Student: Which surface does this nanobody cover on its target, a C-type lysozyme inhibitor domain-containing protein from Alphaproteobacteria?

The target sequence is: MRTPEIRSLFQNALLLAAASYLLAGCDELTRFTQERYECGNNPNGLVEIDFREFKKGSEAAVTFTDETIKMPIIESSDERFTLASQGLIVRVDRGSGTIRLTRGTSYRNVKCKKSKFRM

The starting nanobody is: QVQLVESVGGLVQPGDSLRLSCAASGPNIRIYKVAWFRQVPGKEREFVSHILDNGTTYYADSVEGRFTISRDSAKRTVYLQMNTLAPEDTAAYYCAAVYRDLDSDDPDDFKWSWGQGTLVTVSS

Backbone model:
Amino acid sequence: MRTPEIRSLFQNALLLAAASYLLAGCDELTRFTQERYECGNNPNGLVEIDFREFKKGSEAAVTFTDETIKMPIIESSDERFTLASQGLIVRVDRGSGTIRLTRGTSYRNVKCKKSKFRM
Amino acid sequence: QVQLVESVGGLVQPGDSLRLSCAASGPNIRIYKVAWFRQVPGKEREFVSHILDNGTTYYADSVEGRFTISRDSAKRTVYLQMNTLAPEDTAAYYCAAVYRDLDSDDPDDFKWSWGQGTLVTVSS
């Protein structure tokens, strides 16, 4: 509870400090969100894609039944991630969880379950 | 379609340096990634390095510290500077690009294109 004198001088400072803390906290949480795409049994052997950072140039872990590949994000938007490495292109639809694996002229769609994590 | 032309490789001695270039051409394209791979006959193609259109680079452990990838965006050319070459670096070197055709209506229509390869031989 604030007295009128404290309210007139410190109220503005406390409100500014409190707003700053809240805004900083929200920004930090948003930047550290993780997205994981878990894929059930499918003919392509795709098990999981794990995004720990969302910016172009960061890597996502793409796990197949026999290996995990670190693939760079070459495009990132609210709707899509696109990964490309070793002749493979992986397109992630962030809304539906549909993953398109493209190699050469062939592609396969894999439906995966999206999970979001706040870190 | 994008066409990739690697520079002529060479025969060098251990400890030497060599610079490869990869020039990309094609009407109305945008290149998002250029990568170098290398292949010894009878073995699988091995990743060497890549550079993204935002300048981010990455190197295989076997070449980090010795090789440097760089880009001249104005000339659509990517370079691989190879220093302190060893016999183990002997391979056919391939550049590859991930690109999009700007005439396409699909903003997610990314494709790979590959160069023909150039031989680098490091012999004592």
């Amino acid at each position: 509870m604030r007295t009128p004198e404290i309210r007139s001088l410190f109220q503005n400072a406390l409100l500014l400090a409190a707003a700053s803390y809240l805004l900083a906290g929200c920004d930090e949480l948003t930047r550290f969100t993780q997205e994981r795409y878990e894929c059930g049994n499918n003919p392509n052997g795709l098990v999981e894609i794990d995004f720990r950072e969302f910016k172009k140039g960061s890597e996502a872990a793409v796990t197949f039944t026999d290996e995990t590949i670190k693939m760079p994000i070459i495009e990132s938007s609210d709707e899509r991630f696109t990964l490309a490495s070793q002749g493979l292109i992986v397109r992630v639809d962030r809304g539906s969880g549909t993953i398109r694996l493209t190699r050469g002229t062939s592609y396969r769609n894999v439906k995966c379950k999206k999970s979001k994590f706040r870190m | 379609q994008v066409q990739l032309v690697e520079s002529v490789g060479g025969l060098v001695q251990p400890g030497d340096s060599l610079r490869l270039s990869c020039a990309a051409s094609g009407p109305n394209i945008r290149i998002y990634k250029v990568a170098w791979f290398r292949q010894v006959p009878g073995k699988e193609r091995e990743f060497v390095s890549h550079i993204l259109d935002n300048g981010t680079t990455y190197y295989a452990d076997s070449v980090e510290g010795r090789f440097t990838i760089s880009r001249d965006s104005a000339k659509r050319t990517v370079y691989l500077q190879m220093n302190t070459l060893a016999p183990e670096d002997t391979a056919a070197y391939y550049c590859a690009a991930v690109y999009r055709d700007l005439d396409s209506d699909d903003p997610d229509d990314f494709k790979w294109s590959w160069g023909q390869g150039t031989l680098v031989t490091v012999s004592s």

Tutor: It covers mostly strands, with loop residues at the edges. Target P72, I74, A84 and I89 offer nonpolar surface, bordered by charged K56, E59, E75, R80 and R91. Numbering is sequential along each chain, not an antibody scheme. All structures and binding effects here are model predictions, so experiments might disagree.

Student: Taking the starting design as the incumbent, is the V98T variant a stronger binder?

Tutor: No, it is predicted to be far weaker. Binder V98 in CDR3 rests against target A84, and with threonine no reliable pose emerges. Threonine is similar in shape but trades a methyl for a hydroxyl, which may be costly to bury on a nonpolar patch.

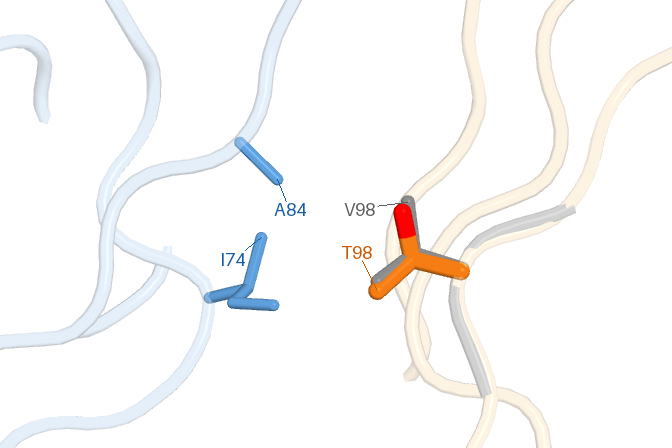
V98T overlaid on the earlier pose near target I74 and A84, with the old side chain gray, the new one orange and target residues blue. Only one of the repeated predictions is pictured each time, with dashes for its possible hydrogen bonds; a bond that most other predictions lack is treated as absent in the text.

Student: Is L52N, in CDR2, an improvement or a regression?

Tutor: A large predicted regression. Binder L52 only grazes target K56, G57, P72, I73 and I74, yet the asparagine variant has no dependable pose. Such light contacts hardly explain the loss, though a polar amide may suit this largely nonpolar spot poorly.

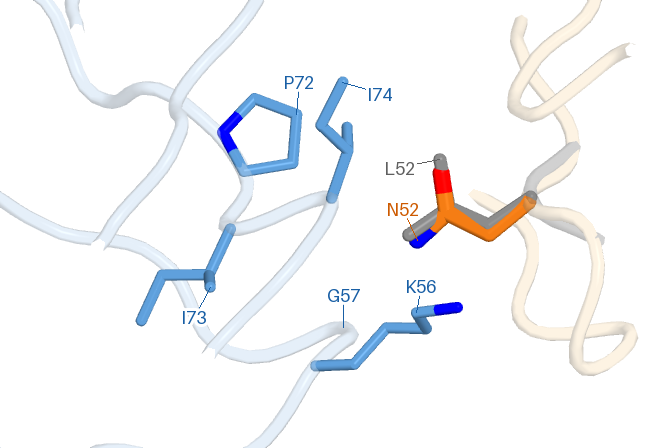
L52N overlaid on the earlier pose near target K56, G57, P72, I73 and I74.

Student: Where does Y58K land relative to the incumbent?

Tutor: Above it in the predictions, so it becomes the incumbent. Binder Y58 in CDR2 just brushes target E59, whereas lysine lies against it and forms a salt bridge. Giving that acid a positive partner probably accounts for the gain.

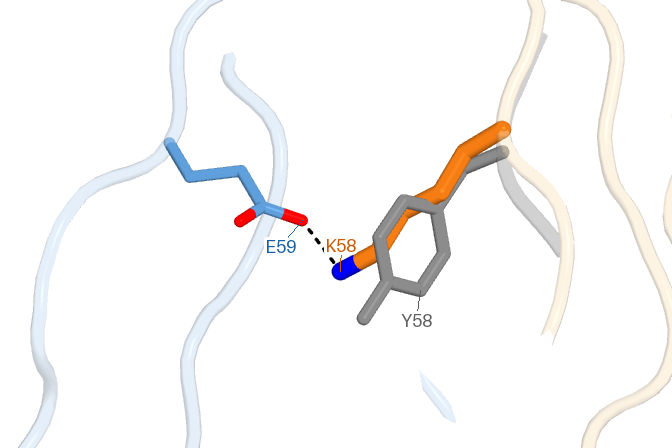
Y58K beside target E59.

Student: If K33L were the only difference from this incumbent, would binding stay the same?

Tutor: No, it is expected to increase, and L33 is carried forward with K58. Binder K33 in CDR1 hydrogen-bonds to the backbone of target A84. Leucine gives that up and packs against target I74. Nonpolar contact seems worth more here than a hydrogen bond that brings a charge with it.

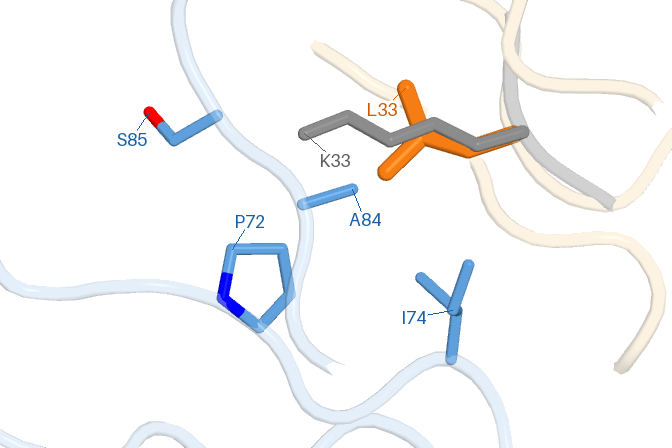
K33L with target P72, I74, A84 and S85.

Student: How does Y32F/L52M compare with the incumbent in affinity?

Tutor: The predictions match closely, so neither replacement is kept. In CDR1, binder F32 lies on target I74 and E75 just as tyrosine does. Binder L52 by now sits against target I74, and methionine adds K56 and G57. However, binder L33 loses its packing on target I74, and binder N54 its packing on target K56, so gains and losses may cancel.

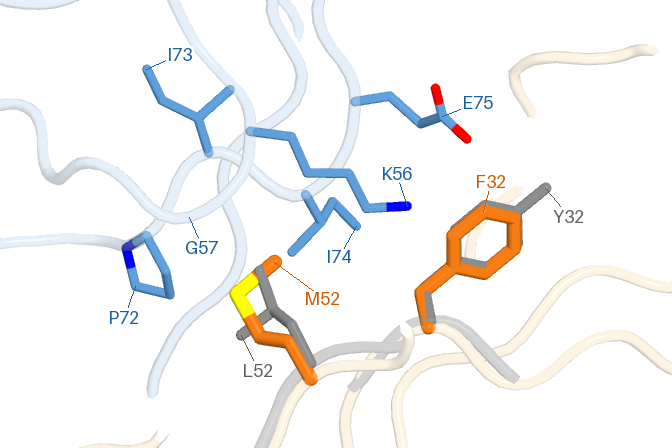
Y32F/L52M with target K56, G57, P72, I73, I74 and E75.

Student: Is F110S going to bind the target worse?

Tutor: Yes, worse by prediction. Binder F110 in CDR3 spans target I74, E75, T82 and I89, while serine only skims I89. Binder V98 picks up target I74, but that apparently cannot make up for replacing a broad nonpolar ring with a small polar group.

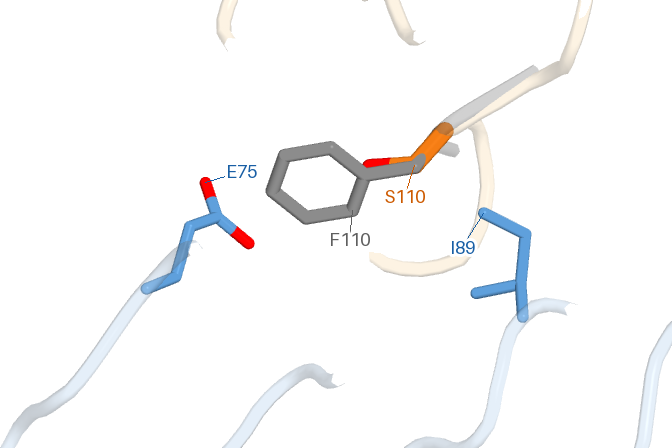
F110S near target E75 and I89, with the old binder overlaid on the new pose.

Student: Is V98A a stronger binder?

Tutor: No, it is modelled to bind about as well, and V98 stays. Alanine gives up valine's packing on target A84 and only lightly touches I74, A84 and I89. Binder L33 gains target P72, while binder W112 loses its contact with target I89 and its hydrogen bond to the L88 backbone. Since alanine is tolerated and threonine is not, polarity looks more harmful here than lost bulk.

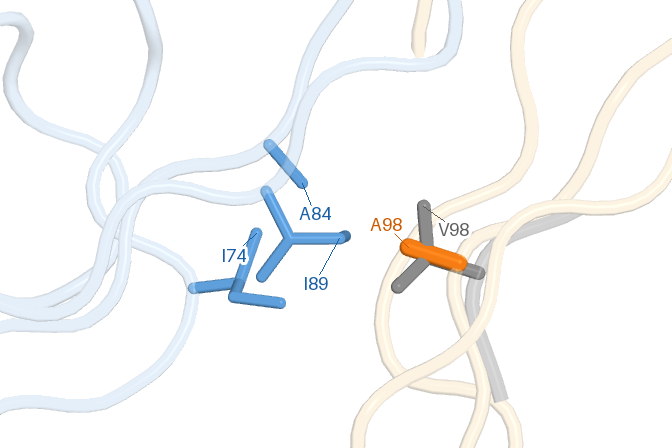
V98A with target I74, A84 and I89.

Student: Is L33M a step forward or back?

Tutor: Neither, it is computed to be on par, and leucine remains. Methionine extends the contact from target I74 to P72 and A84. Both side chains are nonpolar, and touching more residues does not by itself bring a gain.

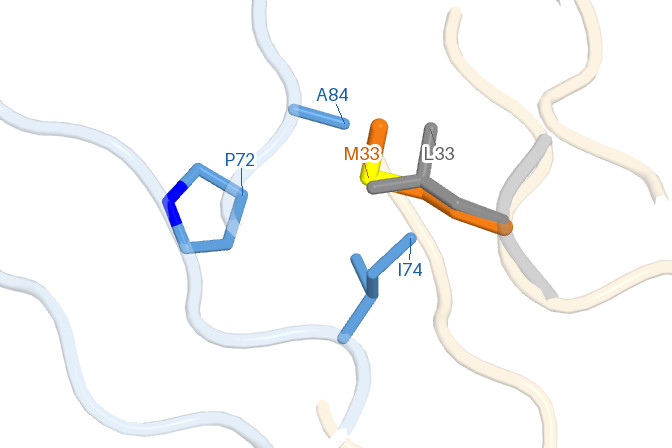
L33M with target P72, I74 and A84.

Student: Where does N54D fall relative to the incumbent?

Tutor: Below it in predicted binding. Binder N54 in CDR2 nestles against target K56 and hydrogen-bonds to its backbone, while aspartate keeps only a faint contact. An acid near lysine sounds attractive, but aspartate lacks the amide's hydrogen-bond donor, and binder D53 already pairs with that lysine in the starting design.

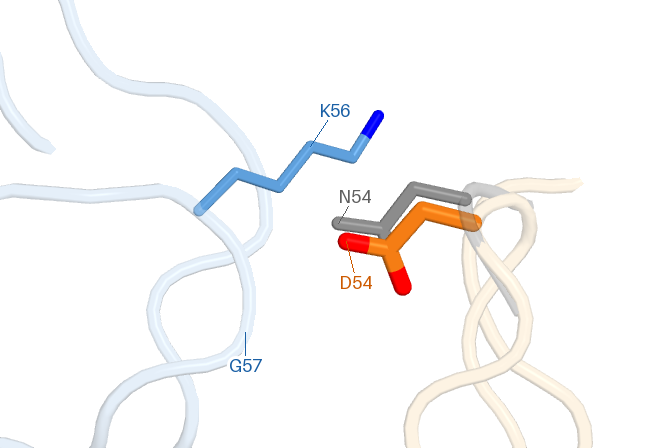
N54D with target K56 and G57.

Student: With L52E as the only difference, would binding hold steady?

Tutor: No, it is expected to drop sharply. Leucine's packing on target I74 gives way to glancing contacts with G57, P72 and I73. Binder L33 shifts from target I74 to P72, and binder N54 and T56 lose their packing on target K56 and G57. Together with asparagine, this suggests that a polar group at position 52 unsettles the region.

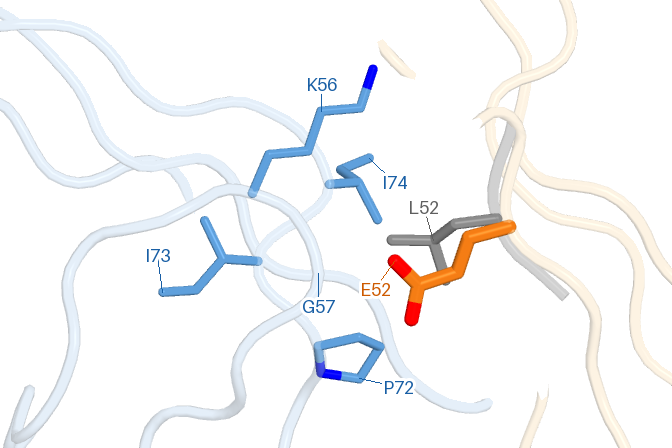
L52E with target K56, G57, P72, I73 and I74.

Student: How does the affinity of K58Y/W112F compare with the incumbent's?

Tutor: It is predicted to fall far short. Binder Y58 lies against target E59 but cannot form the salt bridge. In CDR3, binder W112 covers target A84, S85, Q86, G87 and I89 and hydrogen-bonds to the L88 backbone, while phenylalanine retains only S85 through G87. Binder L33 gains target P72. This variant alone cannot divide the loss between the two replacements.

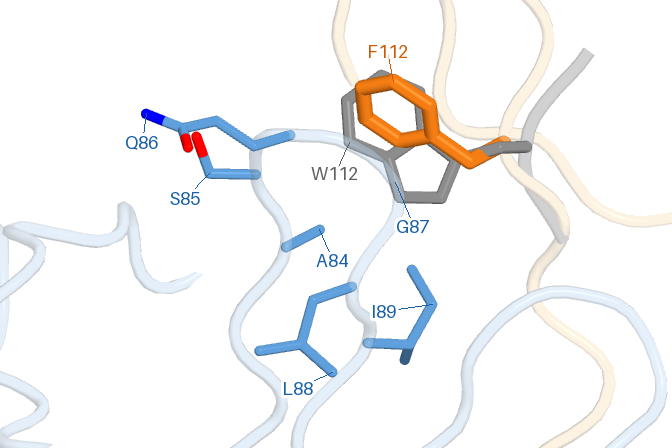
W112F, from the K58Y/W112F variant, with target A84 through I89.

Student: Does W112F by itself bind worse?

Tutor: Yes, it is modelled as worse, though less severely. The same contacts change around position 112, and binder L33 again reaches target P72. Phenylalanine is smaller and lacks the indole NH, which plausibly explains the lost packing and hydrogen bond. The steeper fall with K58Y supports the value of binder K58.

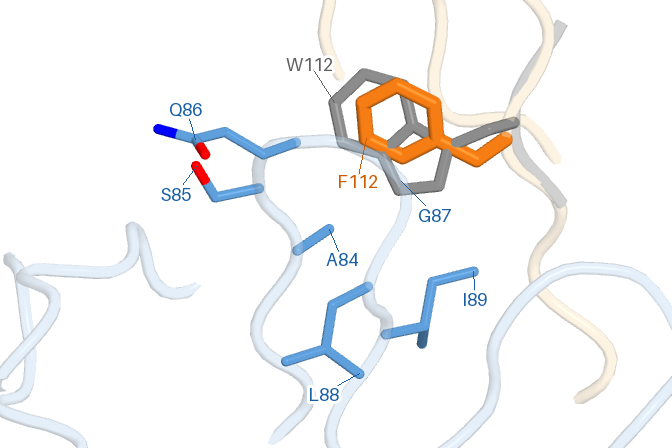
W112F with target A84 through I89.

Student: Is F110I a stronger binder?

Tutor: No, its predicted binding is about equal, and F110 stays. Isoleucine only brushes target I74, E75, T82 and I89, and binder L33 loses target I74. Meanwhile binder Y32 gains a hydrogen bond to target E75, and binder D108 a salt bridge to target R100. Those may compensate, or a sizeable nonpolar side chain may be enough where serine is not.

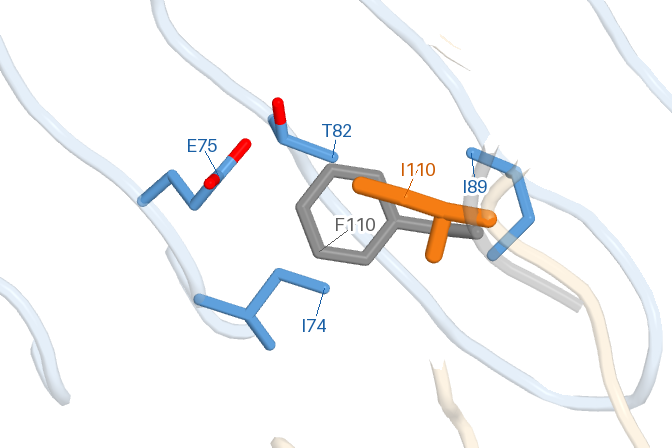
F110I with target I74, E75, T82 and I89.

Student: Is D106E an improvement or a regression?

Tutor: Neither, by prediction, and it is not adopted. Binder D106 in CDR3 has only a marginal contact with target R100, and the longer glutamate finds no lasting partner. There seems to be little at stake here.

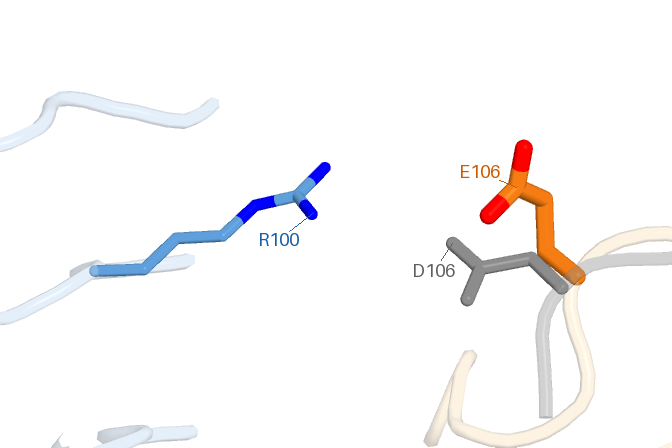
D106E with target R100.

Student: Where does D108Q land against the incumbent?

Tutor: Level with it in the predictions, so D108 stays. This CDR3 aspartate forms salt bridges with target R80 and R91. Glutamine still lies against both but cannot pair charges. Binder D106 gains a salt bridge to target R91, so a neighbouring acid may partly take over.

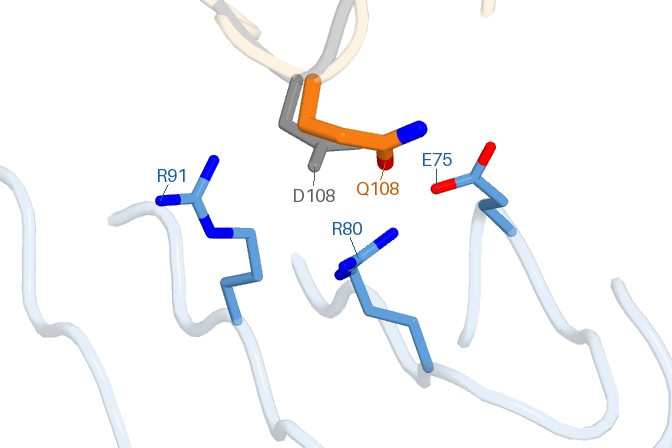
D108Q with target E75, R80 and R91.

Student: Would L52M/W112F leave binding unchanged?

Tutor: No, it is expected to decrease. Binder M52 again adds target K56 and G57 to I74. F112 keeps tryptophan's packing this time, but not the hydrogen bond to target L88. Binder L33 gains target P72, while binder N54 loses its packing on target K56 and binder D108 its bridge to target R91. The result resembles W112F alone, which points to that hydrogen bond as important.

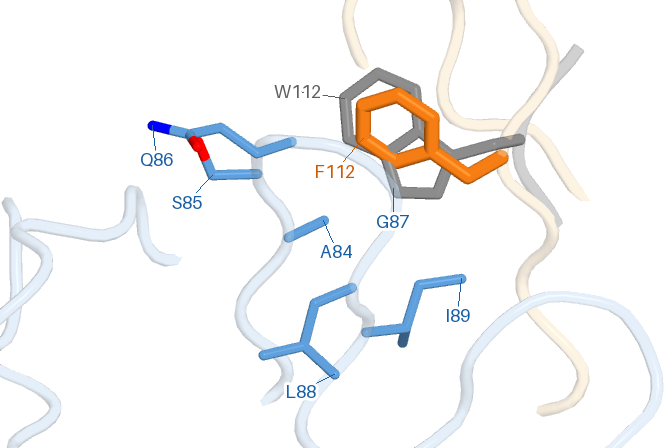
W112F, from the L52M/W112F variant, with target A84 through I89.

Student: How does L52M/W112A compare in affinity?

Tutor: Its computed affinity falls well short of the incumbent's. Binder M52 makes the same contacts, but A112 merely grazes target G87 and I89, with no hydrogen bond. Since L52M/W112F loses less, the ring's packing probably matters too.

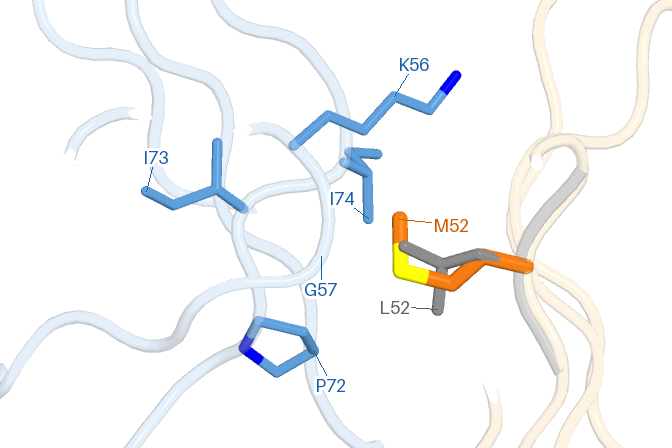
L52M, from the L52M/W112A variant, near target K56, G57, P72, I73 and I74, with the old binder overlaid on the new pose.

Student: Is L33Y/D106N going to bind worse?

Tutor: No, it is predicted to bind better and becomes the incumbent. Binder Y33 covers target P72 as well as I74, while N106 gives up the faint contact with target R100. Binder V98 moves from target A84 to I74 and I89, binder R100 gains a salt bridge to target E75, and binder D108 leaves target R91. An aromatic ring could suit the proline and isoleucine, but methionine reaches both without benefit, and neither replacement appears alone, so the credit stays with the pair.

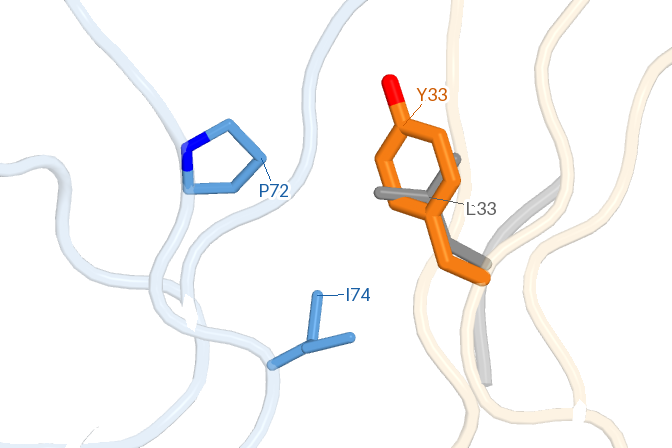
L33Y, from the L33Y/D106N variant, with target P72 and I74.

Student: Which design is best overall?

Tutor: That one, which differs from the start by K33Y/Y58K/D106N. It is predicted to bind far better than the starting design, with a confidently modelled interface.

Its sequence is: QVQLVESVGGLVQPGDSLRLSCAASGPNIRIYYVAWFRQVPGKEREFVSHILDNGTTKYADSVEGRFTISRDSAKRTVYLQMNTLAPEDTAAYYCAAVYRDLDSDNPDDFKWSWGQGTLVTVSS

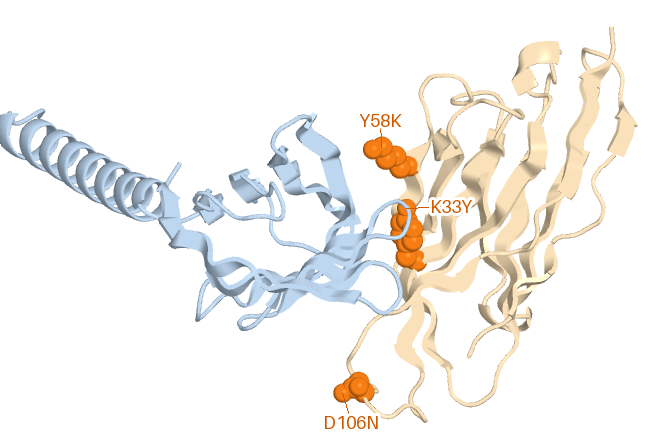
The whole final complex, with the target pale blue, the binder pale orange and side chains that differ from the start as orange spheres.

Student: What does this target want from a binder?

Tutor: The predictions favor nonpolar cover over target P72, I74 and I89. On the binder, that means tyrosine, leucine or methionine rather than lysine at 33, leucine or perhaps methionine at 52, valine or alanine at 98, and phenylalanine or isoleucine at 110. They favor tryptophan at 112, which both spreads over target A84 through I89 and hydrogen-bonds to the L88 backbone.

Around that core, they favor binder K58 against target E59 and binder N54 at the backbone of target K56. In the final model, binder D53, D108 and D109 also pair with basic target residues, though 108 tolerates glutamine and nearby 106 looks permissive.

They disfavor asparagine or glutamate at 52, aspartate at 54, threonine at 98, serine at 110, and shrinking W112 to phenylalanine or alanine.